Student: The target is Prefoldin subunit 3 from Protostomia: MATGATESTVSPNLTGVPRVDFLEDVDEFMKKSENDTAESVLKRQEELHNKFKFMEYNLNLKKSRLKNQIPDIKSSLDIVKHLMVKRNNTEPLCTRFLLSDNVYAKATVPPTEKVCLWLGANVMLEYEINEADDVLMKNLEAAKKSLGQVEEDLLYIRDQMTTLEVNMARVYNWDVKRRQAEKDGKL

The starting nanobody, numbered sequentially along its chain, is: QVQLQESGGGLVQAGGSLKLSCTASGLTYGFWGMGWFRQIARKKREFVASISANGGIINYLDSVKGRFIISRDDAKNTLYLQMNSLKPEDTAVYYCAADFLNSGPEYAVGVDYWGQGTQVTVSS

In silico complex, binder last:
Amino acid sequence: MATGATESTVSPNLTGVPRVDFLEDVDEFMKKSENDTAESVLKRQEELHNKFKFMEYNLNLKKSRLKNQIPDIKSSLDIVKHLMVKRNNTEPLCTRFLLSDNVYAKATVPPTEKVCLWLGANVMLEYEINEADDVLMKNLEAAKKSLGQVEEDLLYIRDQMTTLEVNMARVYNWDVKRRQAEKDGKL
Amino acid sequence: QVQLQESGGGLVQAGGSLKLSCTASGLTYGFWGMGWFRQIARKKREFVASISANGGIINYLDSVKGRFIISRDDAKNTLYLQMNSLKPEDTAVYYCAADFLNSGPEYAVGVDYWGQGTQVTVSS
Repeated sequence: MATGATESTVSPNLTGVPRVDFLEDVDEFMKKSENDTAESVLKRQEELHNKFKFMEYNLNLKKSRLKNQIPDIKSSLDIVKHLMVKRNNTEPLCTRFLLSDNVYAKATVPPTEKVCLWLGANVMLEYEINEADDVLMKNLEAAKKSLGQVEEDLLYIRDQMTTLEVNMARVYNWDVKRRQAEKDGKL
Repeated sequence: QVQLQESGGGLVQAGGSLKLSCTASGLTYGFWGMGWFRQIARKKREFVASISANGGIINYLDSVKGRFIISRDDAKNTLYLQMNSLKPEDTAVYYCAADFLNSGPEYAVGVDYWGQGTQVTVSS
């Protein structure tokens, strides 16, 4: 199994992206009618390479966003679960809340049935506390699943880009040898 | 960068129809799942419908299945939501969403880009 997991290299999220296989026999490849010149082949390979670079860029952005969001969702979920426990208790939550740089006020938070969550799009939304717990749990699971998929897709894209880069070099070198053979009269 | 702009909202009587559009710019390649979310007043933003980048996977909120139809026209970089048999409960601000993955956005946390929203009001 040193050459690996041939079955698992394609993510469902990448349907419609051409698979790149290593060019073992460049001479045979260049004999195909669709591959009439090295220039045309290299142009097509460059276009595909740009597509992979675009995908890698956007996947890296999404990875960074998810890695930043997951701890924030976890912290929000922890405090919501704490408030749910305190809802069944008559004692208010004592906390400090920031008024200004390095100035805090003591505050008491009575047992509460509602919280406000910031979920993006510049909108803060009010939720019943049980609903907030459910929303945050579902968001956390979705974020973790999405991060796992992004990481798998990045591995695939990087492998495909490496194979394509090798193939491009092989086509380029094939053309150099062909042109040299023509100058030497061997063609 | 990516910008999403919704249009087609408005006032409609119960039982009526509207078609929402979302025009996207900056979606350089067809790898974007797209979707619609809605925010009903003082309530959470909820998933409505999604469509994968290649159009092969479509999901709907259960309460809109059979009434709403999501579609995309990649040549125009436009996402659509045909809303039929509208009910007062469908009154909301509708948001277009884009997700860089083939699956389409079903949760707000997965959304990479949001539109500005368009108001839909269904009178009884």

Tutor: All structures and outcomes here come from computation, and none has been measured in an experiment.

Student: What does p.Tyr29Met/p.Val109Met do to the binder?

Tutor: It ranks far lower, and no reliable pose emerges. In the parent sequence, our best design so far, Tyr29 in CDR1 lies against the target's Lys51 and Phe54. Val109 in CDR3 rests on the target's Ala142 and Ala143, and its backbone hydrogen-bonds to Arg65. Flexible methionine may be a poor substitute for either a flat ring or a compact branch.

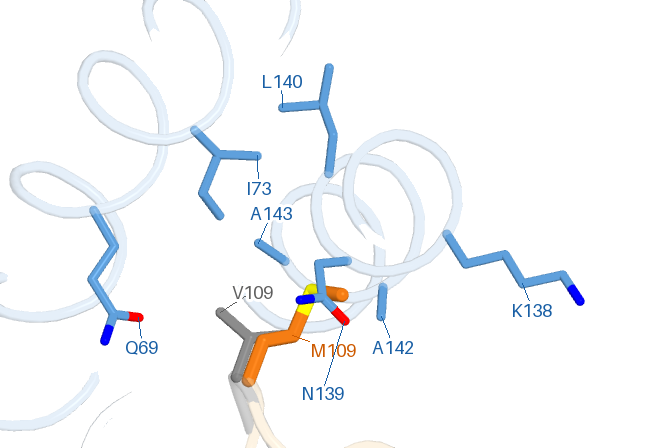
The p.Val109Met edit, overlaid on the parent's pose near target Asn139, Ala142 and Ala143, with the old side chain gray, the new one orange and target residues blue. Only one of the repeated predictions is pictured each time, with dashes for its possible hydrogen bonds; the text counts only contacts that most of the models share.

Student: How about p.Ala53Pro/p.Ala108Glu?

Tutor: This pair ranks higher and becomes the parent sequence. Neither alanine has a steady contact. Now Pro53 in CDR2 meets the target's Asn13, and Glu108 in CDR3 grazes the target's Leu119. Proline might also stiffen its loop, but these light contacts don't show which edit helps.

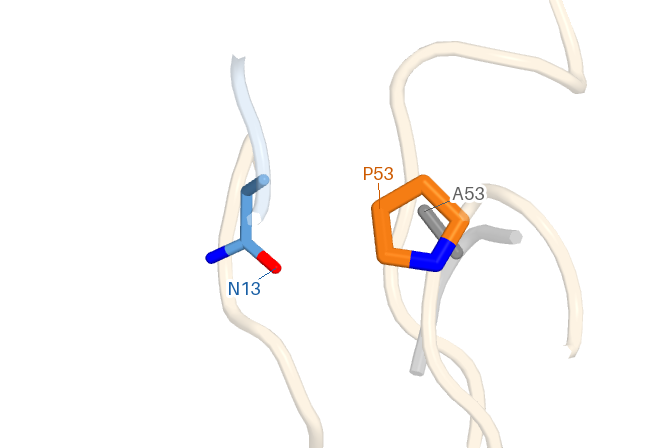
The p.Ala53Pro edit beside target Asn13.

Student: And p.Phe31Arg/p.Asp99Glu?

Tutor: The design ranks far lower and has no trustworthy pose. Phe31 in CDR1 normally covers Lys51, Phe54 and Met55 on a target helix, while Asp99 in CDR3 forms a salt bridge with the target's Lys62. Arginine brings charge to a largely greasy patch, and glutamate lengthens the acid's reach. Either could disturb the fit.

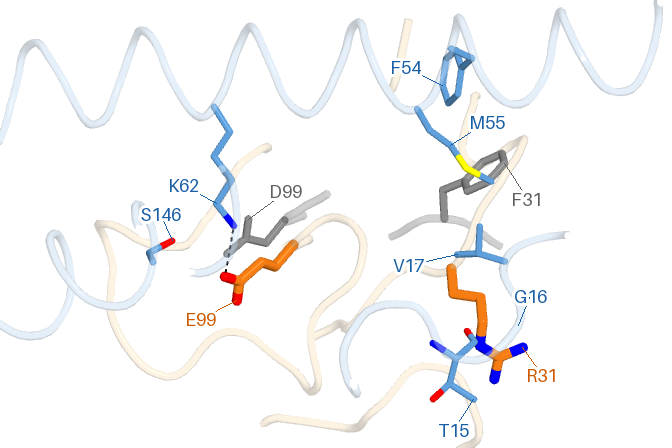
The p.Phe31Arg/p.Asp99Glu edits with target Phe54, Met55 and Lys62.

Student: What happens with p.Phe31Leu/p.Leu101Tyr?

Tutor: It ranks lower. Leu31 keeps the target's Lys51 and Met55 but loses Phe54. In CDR3, Leu101 lies against target Leu14, Met55 and Leu59, with a backbone hydrogen bond to Asn13. Tyr101 keeps Leu59 and reaches further, hydrogen-bonding to the backbone of target Gln149 and Val150, but gives up Leu14 and Met55. The new polar contacts apparently don't repay the lost hydrophobic ones.

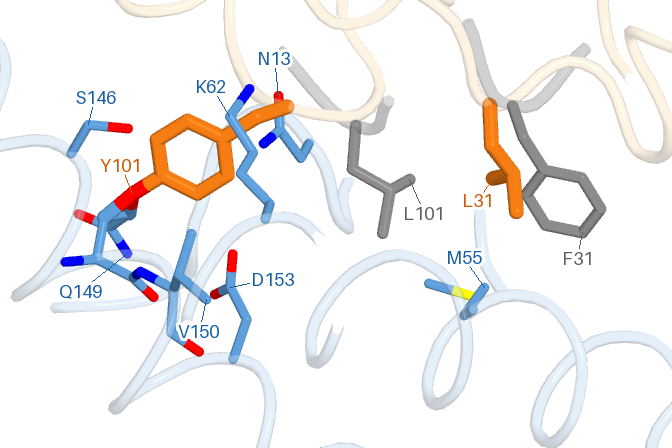
The p.Phe31Leu/p.Leu101Tyr edits among target Met55, Gln149, Val150 and Asp153.

Student: What about p.Ser103Ala/p.Val111Ile?

Tutor: That ranks higher, so both CDR3 edits join the parent sequence. Ser103 only brushes the target's Asn13, and Ala103 has no steady partner. Ile111 just reaches the target's Arg65, where valine has no lasting contact. Meanwhile, binder Leu101 loses target Met55, and binder Asp112 loses its salt bridge to Lys62. The contacts don't explain this gain.

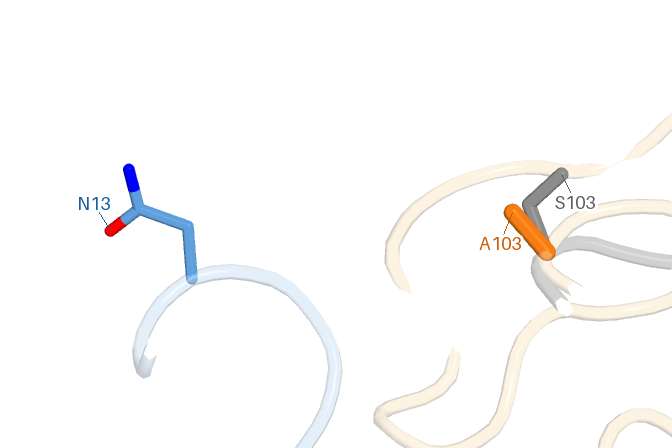
The p.Ser103Ala edit near target Asn13.

Student: How does p.Phe31Trp/p.Leu101Pro fare?

Tutor: It ranks far lower. Trp31 keeps the target's Val17, Lys51 and Met55 and adds Pro18, but it loses Phe54, as does the binder's Phe100. Pro101 retains target Leu59 and adds Leu14, and binder Asp112 regains its salt bridge to Lys62. Despite those additions, the bulkier ring or proline's constrained backbone may spoil the aromatic cluster around Phe54.

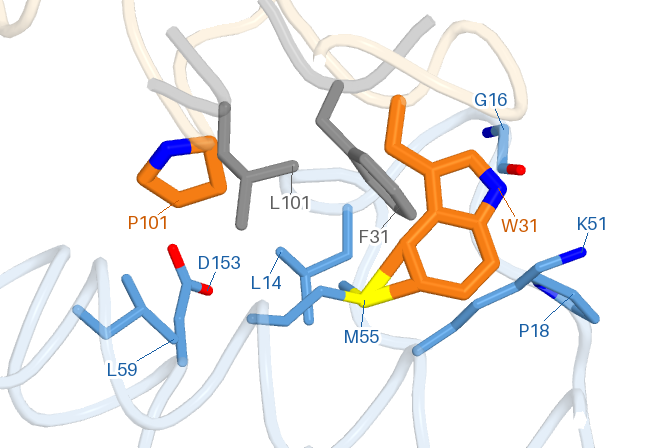
The p.Phe31Trp/p.Leu101Pro edits with target Leu14, Pro18, Lys51, Met55 and Leu59.

Student: And p.Phe31Thr/p.Asn54Pro?

Tutor: This ranks far lower, with no dependable pose. Threonine is probably too small and polar to cover the patch that Phe31 occupies. The binder's Asn54 in CDR2 only skims target Pro12 and Thr15, but a proline there, directly after Pro53, could distort the loop.

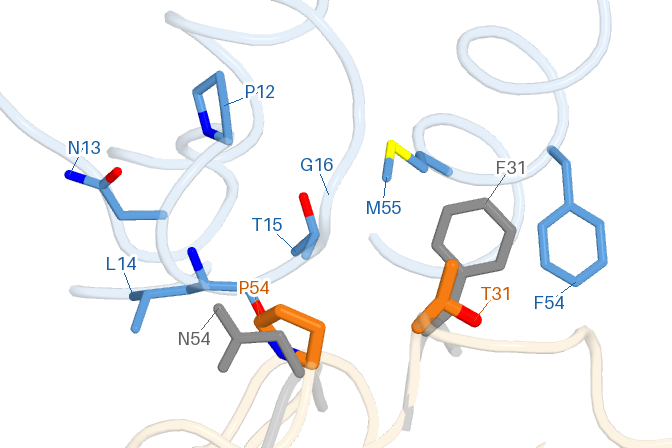
The p.Phe31Thr/p.Asn54Pro edits, overlaid on the parent's pose near target Pro12, Thr15, Phe54 and Met55.

Student: What comes of p.Glu108Leu/p.Val109Thr?

Tutor: The pair ranks far lower. Leu108 settles against Leu119 on a target strand, which glutamate only grazes. Position 109 shifts from target Asn139 to Ala143, binder Trp114 picks up target Ala121, and binder Phe31 loses target Lys51. Threonine has valine's shape but swaps a methyl for a hydroxyl, which may be costly beside the target's alanines.

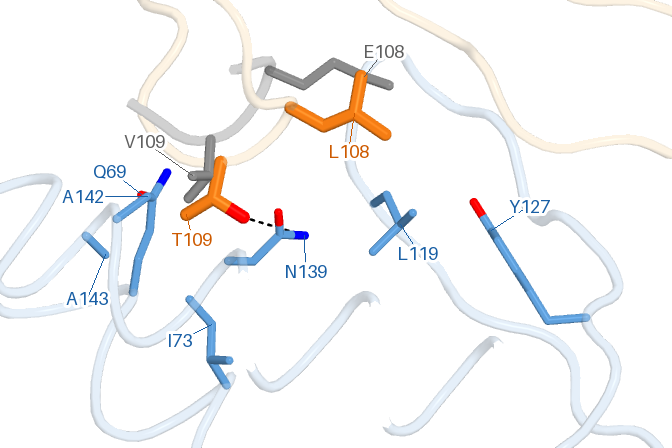
The p.Glu108Leu/p.Val109Thr edits with target Leu119, Asn139, Ala142 and Ala143.

Student: How about p.Phe31Gln/p.Asp99Lys?

Tutor: It too ranks far lower, and its placement is uncertain. Glutamine puts a polar amide where the ring meets the target's Phe54 and Met55. Lys99 replaces the salt-bridge partner of target Lys62 with a like charge, so repulsion is plausible.

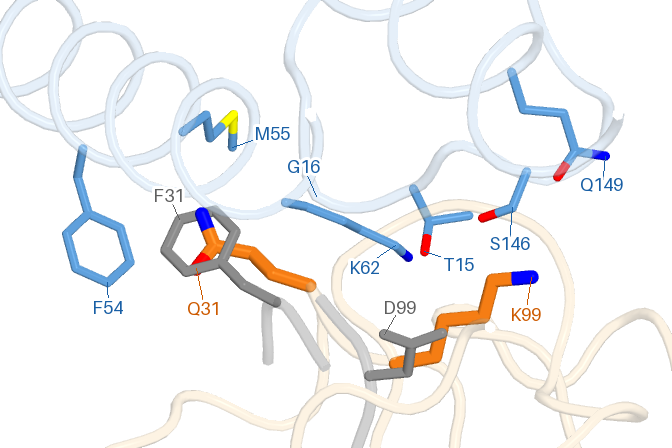
The p.Phe31Gln/p.Asp99Lys edits near target Phe54, Met55 and Lys62.

Student: What does p.Gly30Met/p.Val109His give?

Tutor: A design that ranks far lower and finds no convincing pose. Gly30 has no steady contact, though its flexibility may help CDR1 position Phe31. Histidine puts a larger, polar ring where Val109 sits against the target's Asn139, and may not fit.

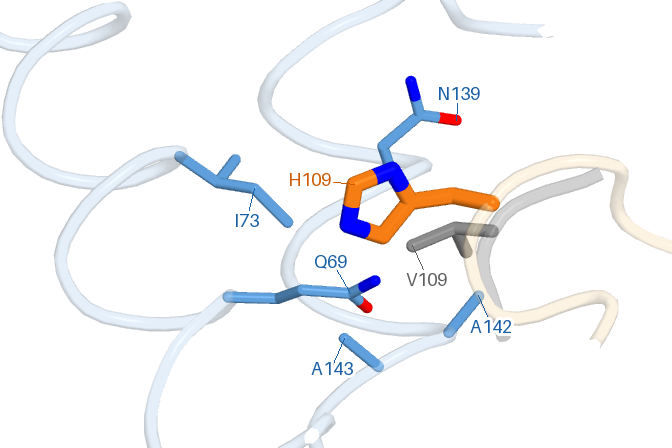
The p.Val109His edit near target Asn139, Ala142 and Ala143.

Student: And p.Asp99Glu/p.Val109Ser?

Tutor: This ranks far lower. Glu99 preserves the salt bridge to target Lys62, while Ser109 touches target Ala143 instead of Asn139. Binder Leu101 regains target Met55, but Phe31 loses target Lys51. Because the charge pair survives, I suspect the loss of valine's hydrophobic branch, although the longer acid may contribute.

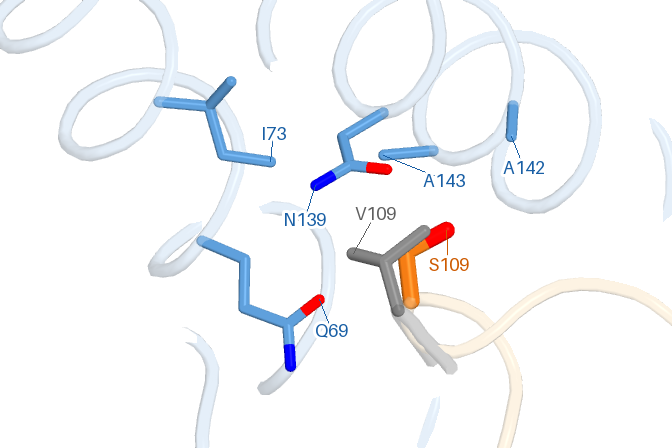
The p.Val109Ser edit with target Asn139, Ala142 and Ala143.

Student: What about p.Pro53Ala/p.Leu101Glu?

Tutor: It ranks lower. In the current parent sequence Pro53 has no steady contact, and neither does the restored alanine. Glu101 abandons the target's Leu59 and only grazes Asn13 and Asp153. A carboxylate seems ill suited to a hydrophobic spot with a target acid nearby, though undoing the proline could matter too.

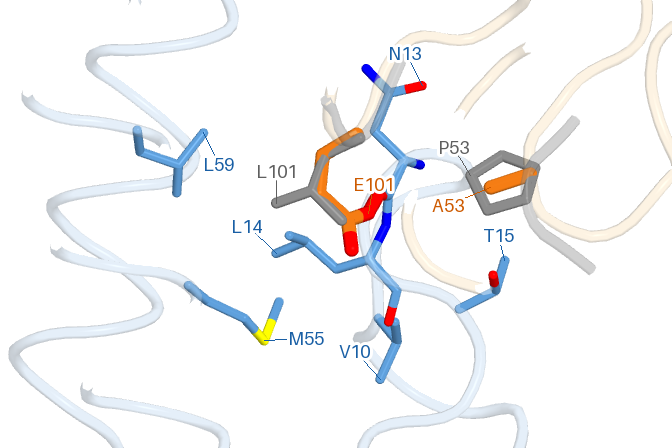
The p.Pro53Ala/p.Leu101Glu edits near target Asn13, Leu14, Met55 and Leu59.

Student: How does p.Gly30Lys/p.Val109Ala turn out?

Tutor: It ranks far lower, without a credible pose. Alanine removes the branches that Val109 presents to the target helix bearing Asn139. Lysine adds bulk and charge to CDR1 and restricts its backbone. The two effects can't be separated here.

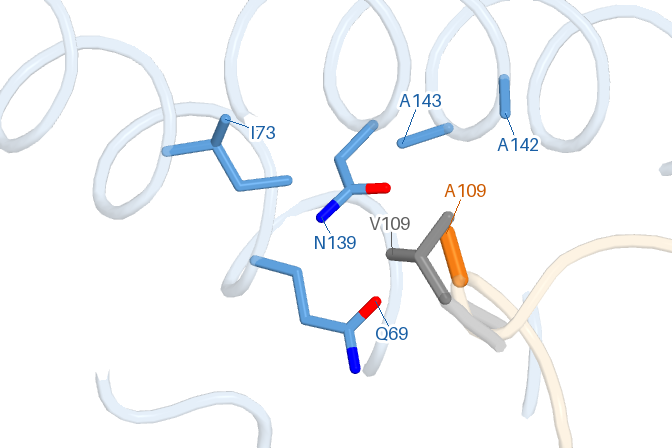
The p.Val109Ala edit facing target Asn139, Ala142 and Ala143.

Student: And p.Tyr107Gly/p.Val109Thr?

Tutor: Again the design ranks far lower. Tyr107 in CDR3 leans on the target's Ala142, and glycine offers nothing in its place. Thr109 once more trades target Asn139 for Ala143. Threonine has now fared poorly with different partners, which strengthens the case for valine without proving it.

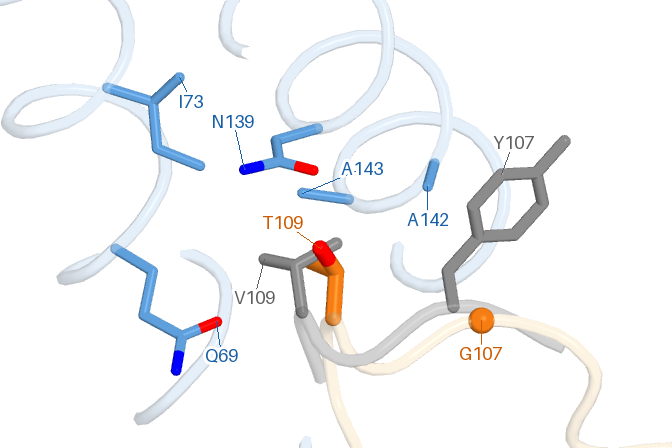
The p.Tyr107Gly/p.Val109Thr edits with target Asn139, Ala142 and Ala143.

Student: What happens with p.Pro53Trp/p.Leu101Ile?

Tutor: It ranks lower. Trp53 gains a hydrogen bond to the backbone of target Asn13 and lies against Gly16 and Val17. Ile101 touches target Asn13, Leu14 and Met55, but lets go of Leu59. Contacts near the target's N-terminus may be worth less than leucine's fit against the helix.

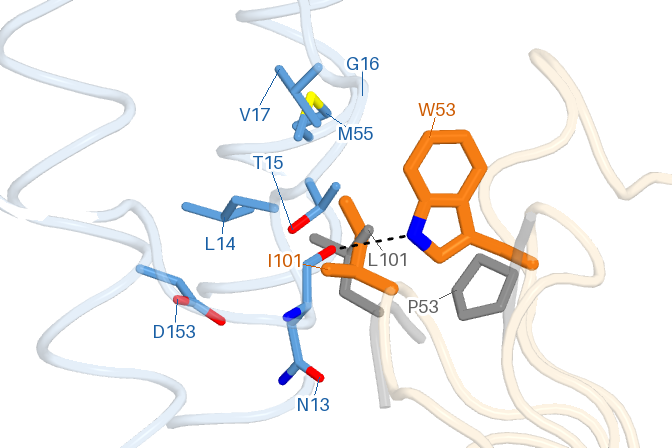
The p.Pro53Trp/p.Leu101Ile edits among target Asn13, Leu14, Gly16, Val17 and Met55.

Student: How about p.Asp99Ser/p.Tyr107Asn?

Tutor: This ranks higher and is carried forward. Ser99 replaces the salt bridge to target Lys62 with a hydrogen bond, so a negative charge isn't essential there. Asn107 keeps the contact with target Ala142 and adds a hydrogen bond to Asn139. Binder Leu101 recovers target Met55, while Val109 regains Ala143 and its backbone bond to Arg65. The smaller polar side chains may let CDR3 seat more closely, though neither can take sole credit.

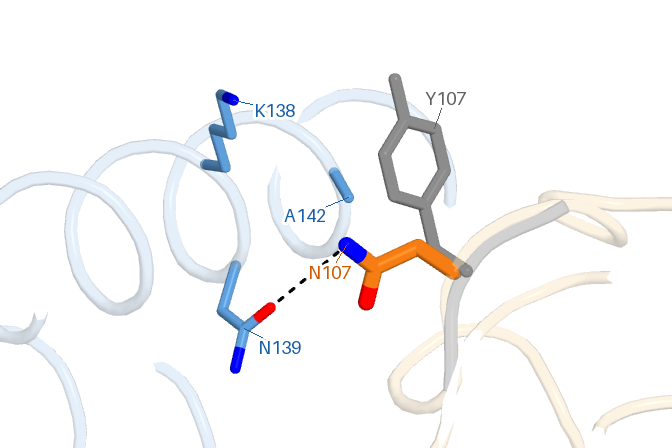
The p.Tyr107Asn edit with target Lys138, Asn139 and Ala142.

Student: Which design is best overall?

Tutor: That one, carrying p.Ala53Pro/p.Asp99Ser/p.Ser103Ala/p.Tyr107Asn/p.Ala108Glu/p.Val111Ile. It ranks far higher than the start, with moderate confidence in its predicted interface.

Its sequence is: QVQLQESGGGLVQAGGSLKLSCTASGLTYGFWGMGWFRQIARKKREFVASISPNGGIINYLDSVKGRFIISRDDAKNTLYLQMNSLKPEDTAVYYCAASFLNAGPENEVGIDYWGQGTQVTVSS

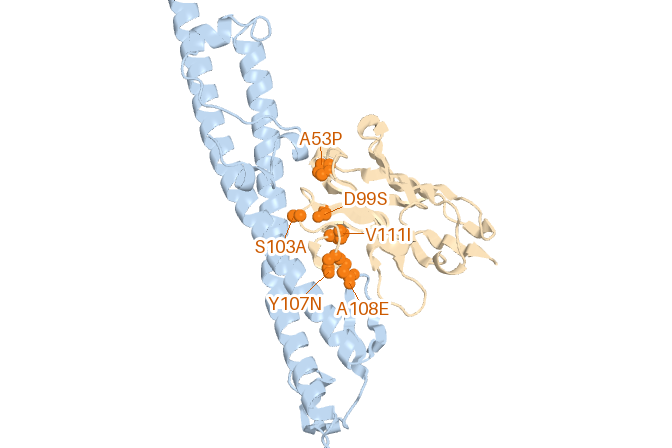
The final complex, with the target pale blue, the binder pale orange and side chains that differ from the start shown as orange spheres.

Student: So what does this target want from a binder?

Tutor: The predictions favor hydrophobic cover for the target's helical patch of Phe54, Met55 and Leu59, supplied by binder Phe31, Phe100 and Leu101. On the helix bearing target Asn139, Ala142 and Ala143, they favor compact, nonpolar Val109, with Asn107 hydrogen-bonding alongside.

Target Lys62 and Arg65 take polar partners. The binder offers a small hydroxyl at Ser99, an acid at Asp112, and backbone hydrogen bonds from Ala103, Val109, Gly110 and Ile111. Pro53 and Glu108 accompany a gain, but their roles are unclear.

The predictions argue against replacing binder Phe31, Leu101 or Val109, even with similar residues, and against long side chains at binder positions 30 and 99. Every edit comes paired with another, so these preferences are inferences, and extra contacts alone are no guarantee of better predicted binding.